# Side-chain substitutions in a minibinder against exodeoxyribonuclease 7 small subunit

The target is the exodeoxyribonuclease 7 small subunit from Synergistota.

Target sequence: MKFSEKMAEIETIVGRLEKEALPLEEALALFEKGVARIRECQAYLREAKQKVALLSSEGKEVLFPDGAVKEGDGE

Starting binder sequence: FDEEMEEILRQFEGVTDPRGRRLGARIEEIYIIAKLELYLIRMAKLIVRRLIASGSPRRRRELRRLLRELSAEARRVKREALAEARATAALRHQ

Computed backbone of the complex, before any changes:
């Protein structure tokens, strides 16, 4: 599942909890699902930050090795 | 909150220099992290409200206190995100 899809699912879950009079068990199940998706998004951001740091290191090494600066459009 | 963060991010629209782009990306990261934390708090508050409706008077008092603490935490998340975003934006001029 892509990051943007996980963010959209989180928004949907929050909206359902806000607008629908769900039984407590169903509301707790949605809450747990939302927590899982938030944790996945947080992990994705941590991994992307690590990749950006690696690309910055490669950028500094471009002057020595014959490599182009990668076209990365990180979010 | 969203309006203030988006205003800061607009300062980095169309920026092409590497340092400016890195600073803009950092501010975007700050914003996304804050949104995820705020979603979590918002969902927790919705669950706590459901528990208040079904609880005993003693449990309701404790849950209302938790609700106030969650609200205070949301305000802290917003304040800290804005402060960090503004500090990051200010680095552009160094």

All structures and outcomes here are predictions drawn from a modelled interface, not measurements.

## 1. Leu36→Glu

With Leu36→Glu, the binder ranks far below the starting design, which remains the running best. Leu36, on the binder's second helix, nestles against target Met7, Ile38, Cys41 and Gln42, whereas the glutamate variant cannot be placed reliably. Burying a charge in this largely nonpolar pocket is probably costly.

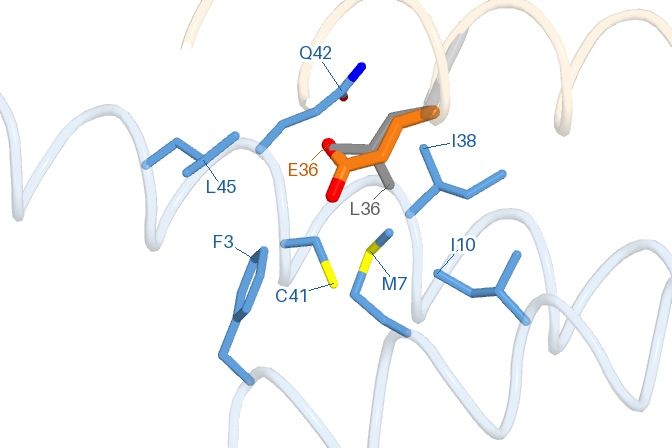
Leu36→Glu overlaid on the earlier design's pose near target Met7, Ile38, Cys41 and Gln42, with the old side chain gray, the new one orange and target residues blue. Each close-up shows one of several predicted models, with close polar atoms joined by dashes; some don't hold up in repeat predictions, and the text doesn't count them.

## 2. Leu36→Val and Ile47→Val

The calculation strongly disfavors Leu36→Val combined with Ile47→Val. In the running best, binder Ile47 rests on target Ala27, Leu28 and Phe31. Shortening both side chains may leave two hydrophobic patches underfilled, but the variant yields no dependable binding geometry to inspect.

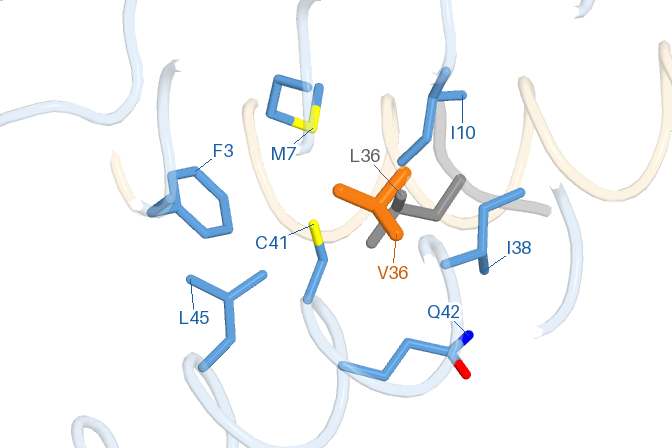
Leu36→Val among target Met7, Ile38, Cys41 and Gln42.

## 3. Gly14→Asp and Ile47→Val

Pairing Gly14→Asp with Ile47→Val leaves predicted affinity about level, and neither is kept. Binder position 14 lies in a loop with no lasting target contact either way. Val47 holds target Phe31 but loses Ala27 and Leu28. This tolerance suggests that Leu36→Val is the main liability in round 2, although it is not tested alone.

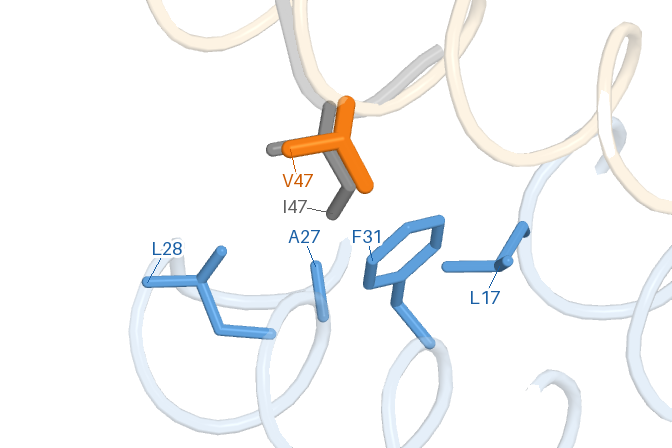
Ile47→Val beside target Leu17, Ala27, Leu28 and Phe31.

## 4. Arg50→Phe and Leu51→Phe

Under Arg50→Phe and Leu51→Phe, the modelled interface deteriorates. Binder Arg50 hydrogen-bonds to the backbone of target loop residues Glu20 and Leu22, which a phenyl ring cannot do. Both new rings lean on target Leu24, previously Leu51's partner, and binder Tyr39 loses its hydrogen bond to target Glu11. The missing bonds are a plausible cause, though the two substitutions cannot be separated.

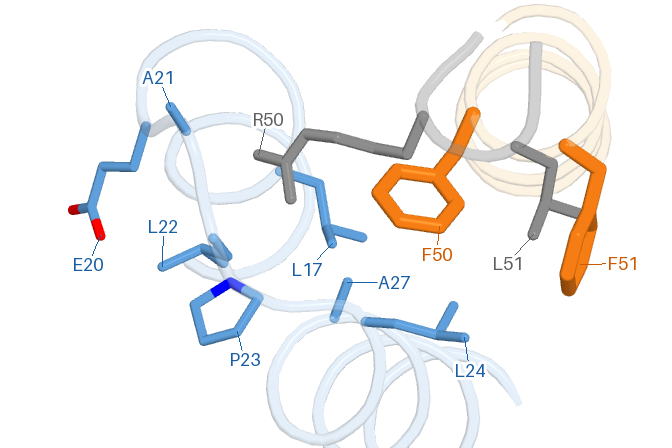
Arg50→Phe and Leu51→Phe near target Glu20, Leu22 and Leu24.

## 5. Leu51→Asp

Leu51→Asp scores below the running best, still the starting design. Aspartate only grazes target Leu24, where leucine makes a hydrophobic contact. New contacts from binder Glu29 to target Lys49 and binder Arg50 to target Ala27 apparently fail to compensate.

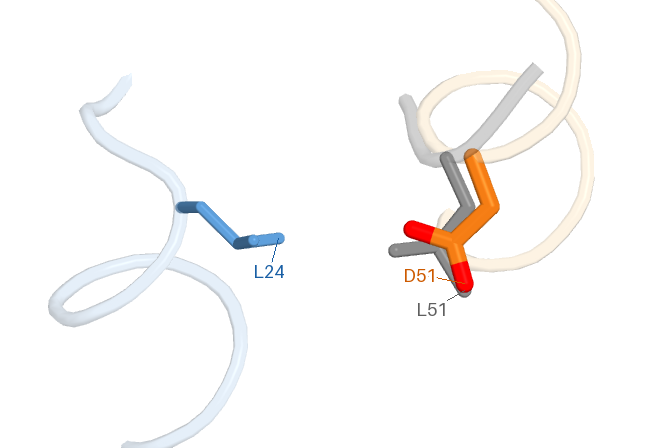
Leu51→Asp next to target Leu24.

## 6. Ile33→Glu

Predicted affinity rises with Ile33→Glu, and this variant becomes the running best. The isoleucine hardly reaches target Leu45, while glutamate forms a salt bridge with target Lys49. Binder Glu29 now pairs with that lysine too. An underused hydrophobic position seems better spent on a complementary charge.

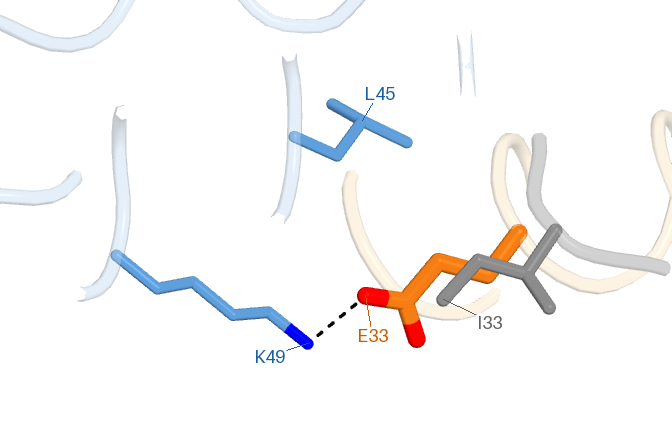
Ile33→Glu with target Leu45 and Lys49.

## 7. Glu29→Ile

Adding Glu29→Ile improves the modelled interface, and the substitution is carried forward. Position 29 gives up its salt bridge but still lies against target Lys49, whose long aliphatic stem may suit isoleucine. Binder Arg22 gains contact with target Ser56, and binder Ile32 with target Leu45. Binder Arg26 also no longer sits close to Lys49, possibly easing repulsion between positive charges.

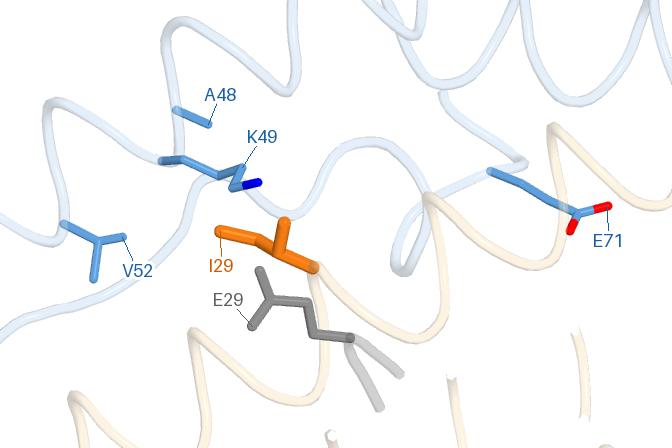
Glu29→Ile near target Ala48, Lys49 and Val52.

## 8. Leu36→Ile and Arg50→Val

When Leu36→Ile accompanies Arg50→Val, predicted affinity falls steeply. Ile36 retains target Met7 and Ile38 but loses Cys41 and Gln42, perhaps because branching nearer the backbone fits the pocket poorly. Val50 merely brushes target Leu24, forfeiting arginine's hydrogen bonds to the backbone of target Leu17, Glu20 and Leu22. Either loss, or both, could be responsible.

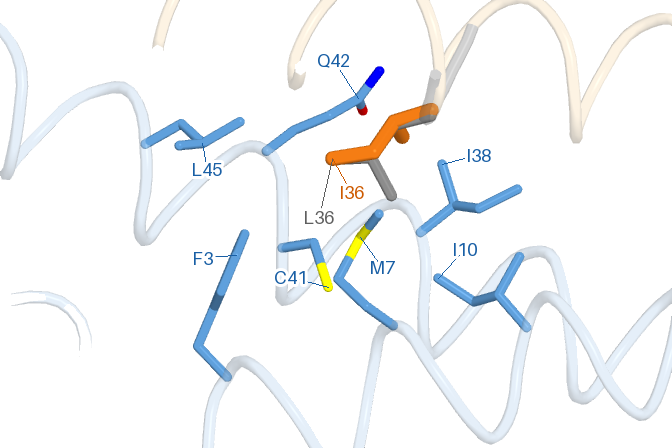
Leu36→Ile amid target Met7, Ile38, Cys41 and Gln42.

## 9. Ile32→Gln and Leu46→Ser

The variant carrying Ile32→Gln and Leu46→Ser ranks higher and takes over as the running best. Gln32 preserves the contacts with target Phe3 and Leu45, while Ser46 keeps target Leu17 and releases Glu18. Binder Lys35, Arg42 and Met43 gain packing against target Met7, Glu18 and Val35, respectively, although binder Tyr39 loses its hydrogen bond to target Glu11. The helix may settle more snugly overall, but neither substitution can be credited alone.

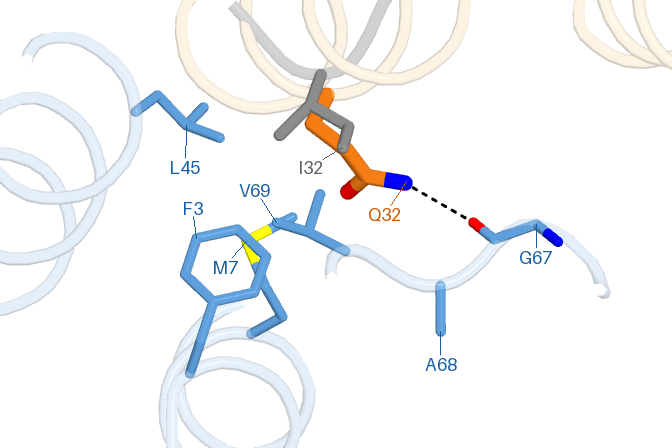
Ile32→Gln beside target Phe3, Met7 and Leu45.

## 10. Pro18→Ala and Arg22→Met

Together, Pro18→Ala and Arg22→Met score on a par with the running best and are not retained. Ala18 skims target Gly59 and Lys60, where proline has no persistent contact. Met22 stays against target Ser56 but lacks arginine's hydrogen bond to it and its contact with target Leu55, so these interactions may be dispensable.

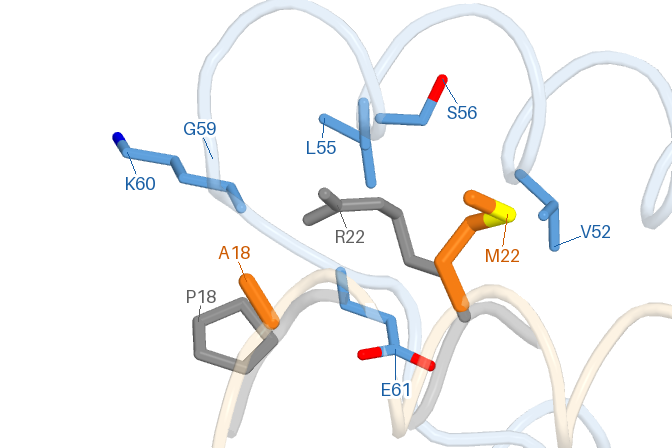
Arg22→Met and Pro18→Ala near target Leu55, Ser56, Gly59 and Lys60.

## 11. Arg22→Gln

The calculation is essentially indifferent to Arg22→Gln, and the running best stands. Glutamine meets target Val52 and Ser56 instead of Leu55 and Ser56. The hydrogen bond again disappears without evident cost.

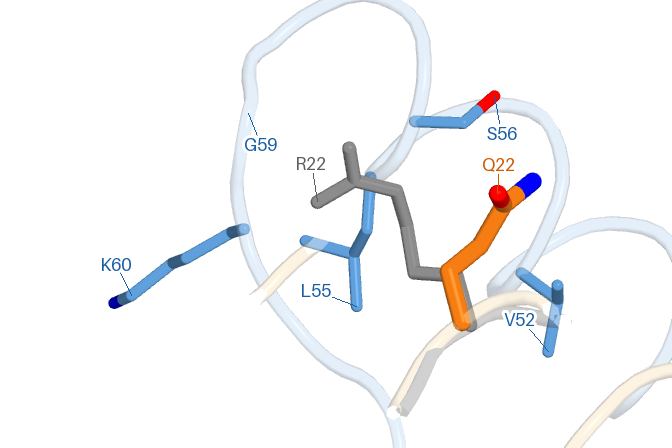
Arg22→Gln alongside target Val52, Leu55 and Ser56.

## 12. Arg21→Met

Arg21→Met ranks about the same and is set aside. Arginine has no regular partner here, while methionine reaches target Glu61. A nonpolar contact with a charged residue at the interface's edge probably offers little.

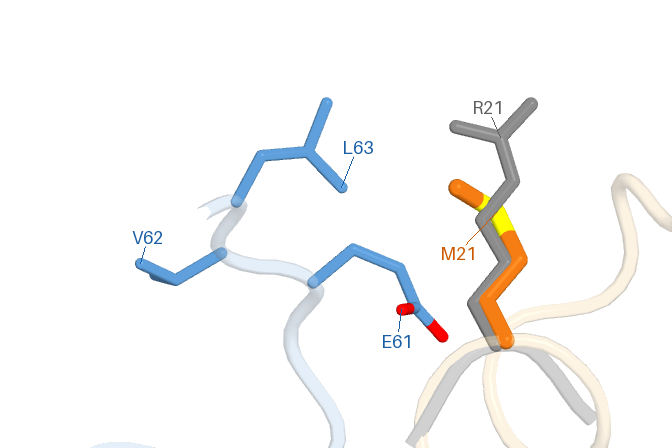
Arg21→Met near target Glu61, Val62 and Leu63.

## 13. Lys35→Arg

Predicted affinity holds steady with Lys35→Arg, so lysine stays. Both long, positive side chains lie against target Met7, and arginine's additional contact with target Glu71 brings no apparent benefit.

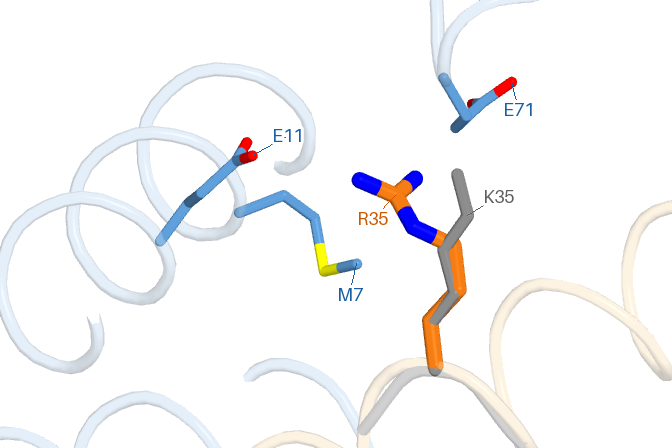
Lys35→Arg with target Met7, Glu11 and Glu71.

## 14. Leu36→Phe

Leu36→Phe ranks lower than the running best. The ring keeps leucine's partners and adds target Phe3 and Leu45, but binder Gln32 loses target Phe3 and binder Lys35 loses target Met7. Gains elsewhere include the restored hydrogen bond from binder Tyr39 to target Glu11. The contacts alone do not explain the decline, though the ring may crowd a pocket better matched to leucine.

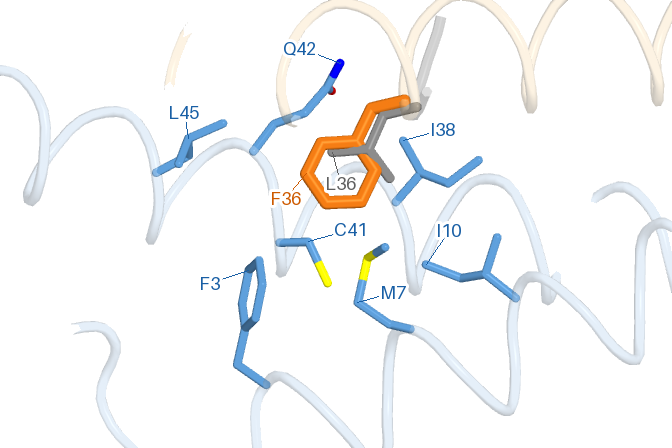
Leu36→Phe among target Phe3, Met7, Ile38, Cys41, Gln42 and Leu45.

## 15. Lys35→Ile and Leu51→Val

With Lys35→Ile and Leu51→Val, the design scores roughly level, and neither is adopted. Ile35 maintains the contact with target Met7, and Val51 that with target Leu24. Some aliphatic surface appears sufficient at both sites.

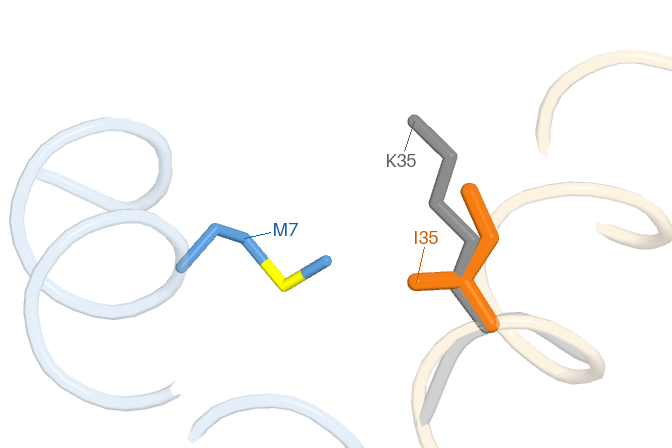
Lys35→Ile next to target Met7.

## 16. Ala25→Leu

Ala25→Leu makes no appreciable difference to predicted affinity and is not kept. Alanine scarcely meets target Val52, whereas leucine reaches target Leu55, Gly59, Lys60 and Leu63. Binder Arg22 meanwhile loses its packing against target Ser56, which may offset any gain.

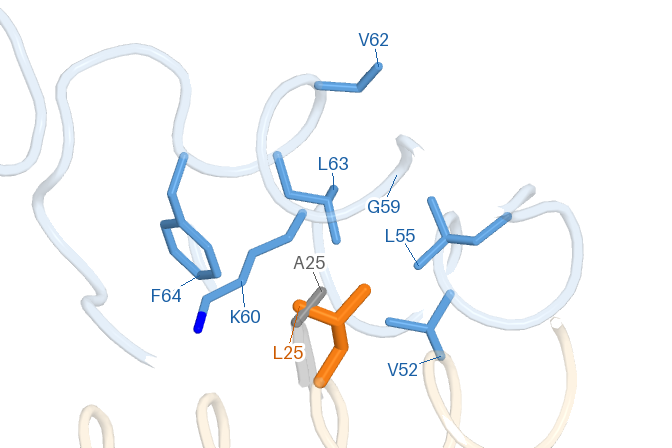
Ala25→Leu near target Val52, Leu55, Gly59, Lys60 and Leu63.

## The overall best design

The best design comes from round 9 and ranks far above the start. It carries Glu29→Ile, Ile32→Gln, Ile33→Glu and Leu46→Ser, and its confidently predicted interface runs along the binder's second helix.

Final sequence: FDEEMEEILRQFEGVTDPRGRRLGARIEIIYQEAKLELYLIRMAKSIVRRLIASGSPRRRRELRRLLRELSAEARRVKREALAEARATAALRHQ

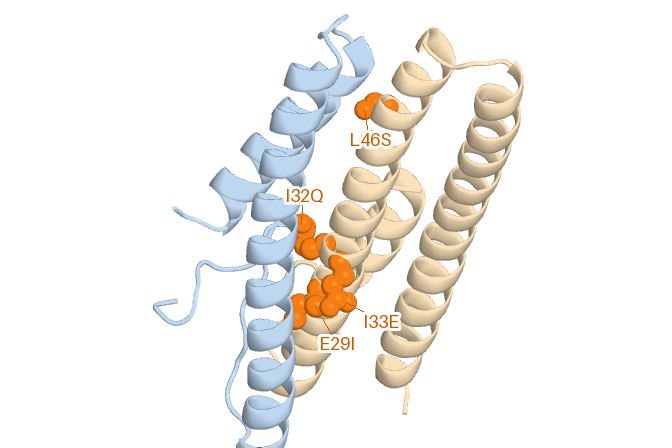
The final complex, with the target pale blue, the binder pale orange and side chains that differ from the start as orange spheres.

## What the target wants from a binder

The predictions favor a helix with a hydrophobic center, where binder Leu36, Tyr39, Leu40, Met43 and Ile47 cover the target's helices. Position 36 appears to need leucine's shape, while the roles of 39, 40 and 43 rest on modelled contacts alone. At one end, the calculation prefers arginine at 50, bonding to the target's backbone, and an aliphatic residue at 51 against target Leu24. Toward the other, it favors glutamate at 33 and isoleucine at 29 around target Lys49. Binder Gln32 and Ser46 are favored as a pair.

The substitutions tried at binder positions 14, 18, 21, 22, 25 and 35 change little, even when they add contacts. The predictions argue against acidic residues at 36 or 51 and phenylalanine at 36. On the less direct evidence of paired substitutions, they also disfavor β-branched residues at 36 and nonpolar replacements for Arg50.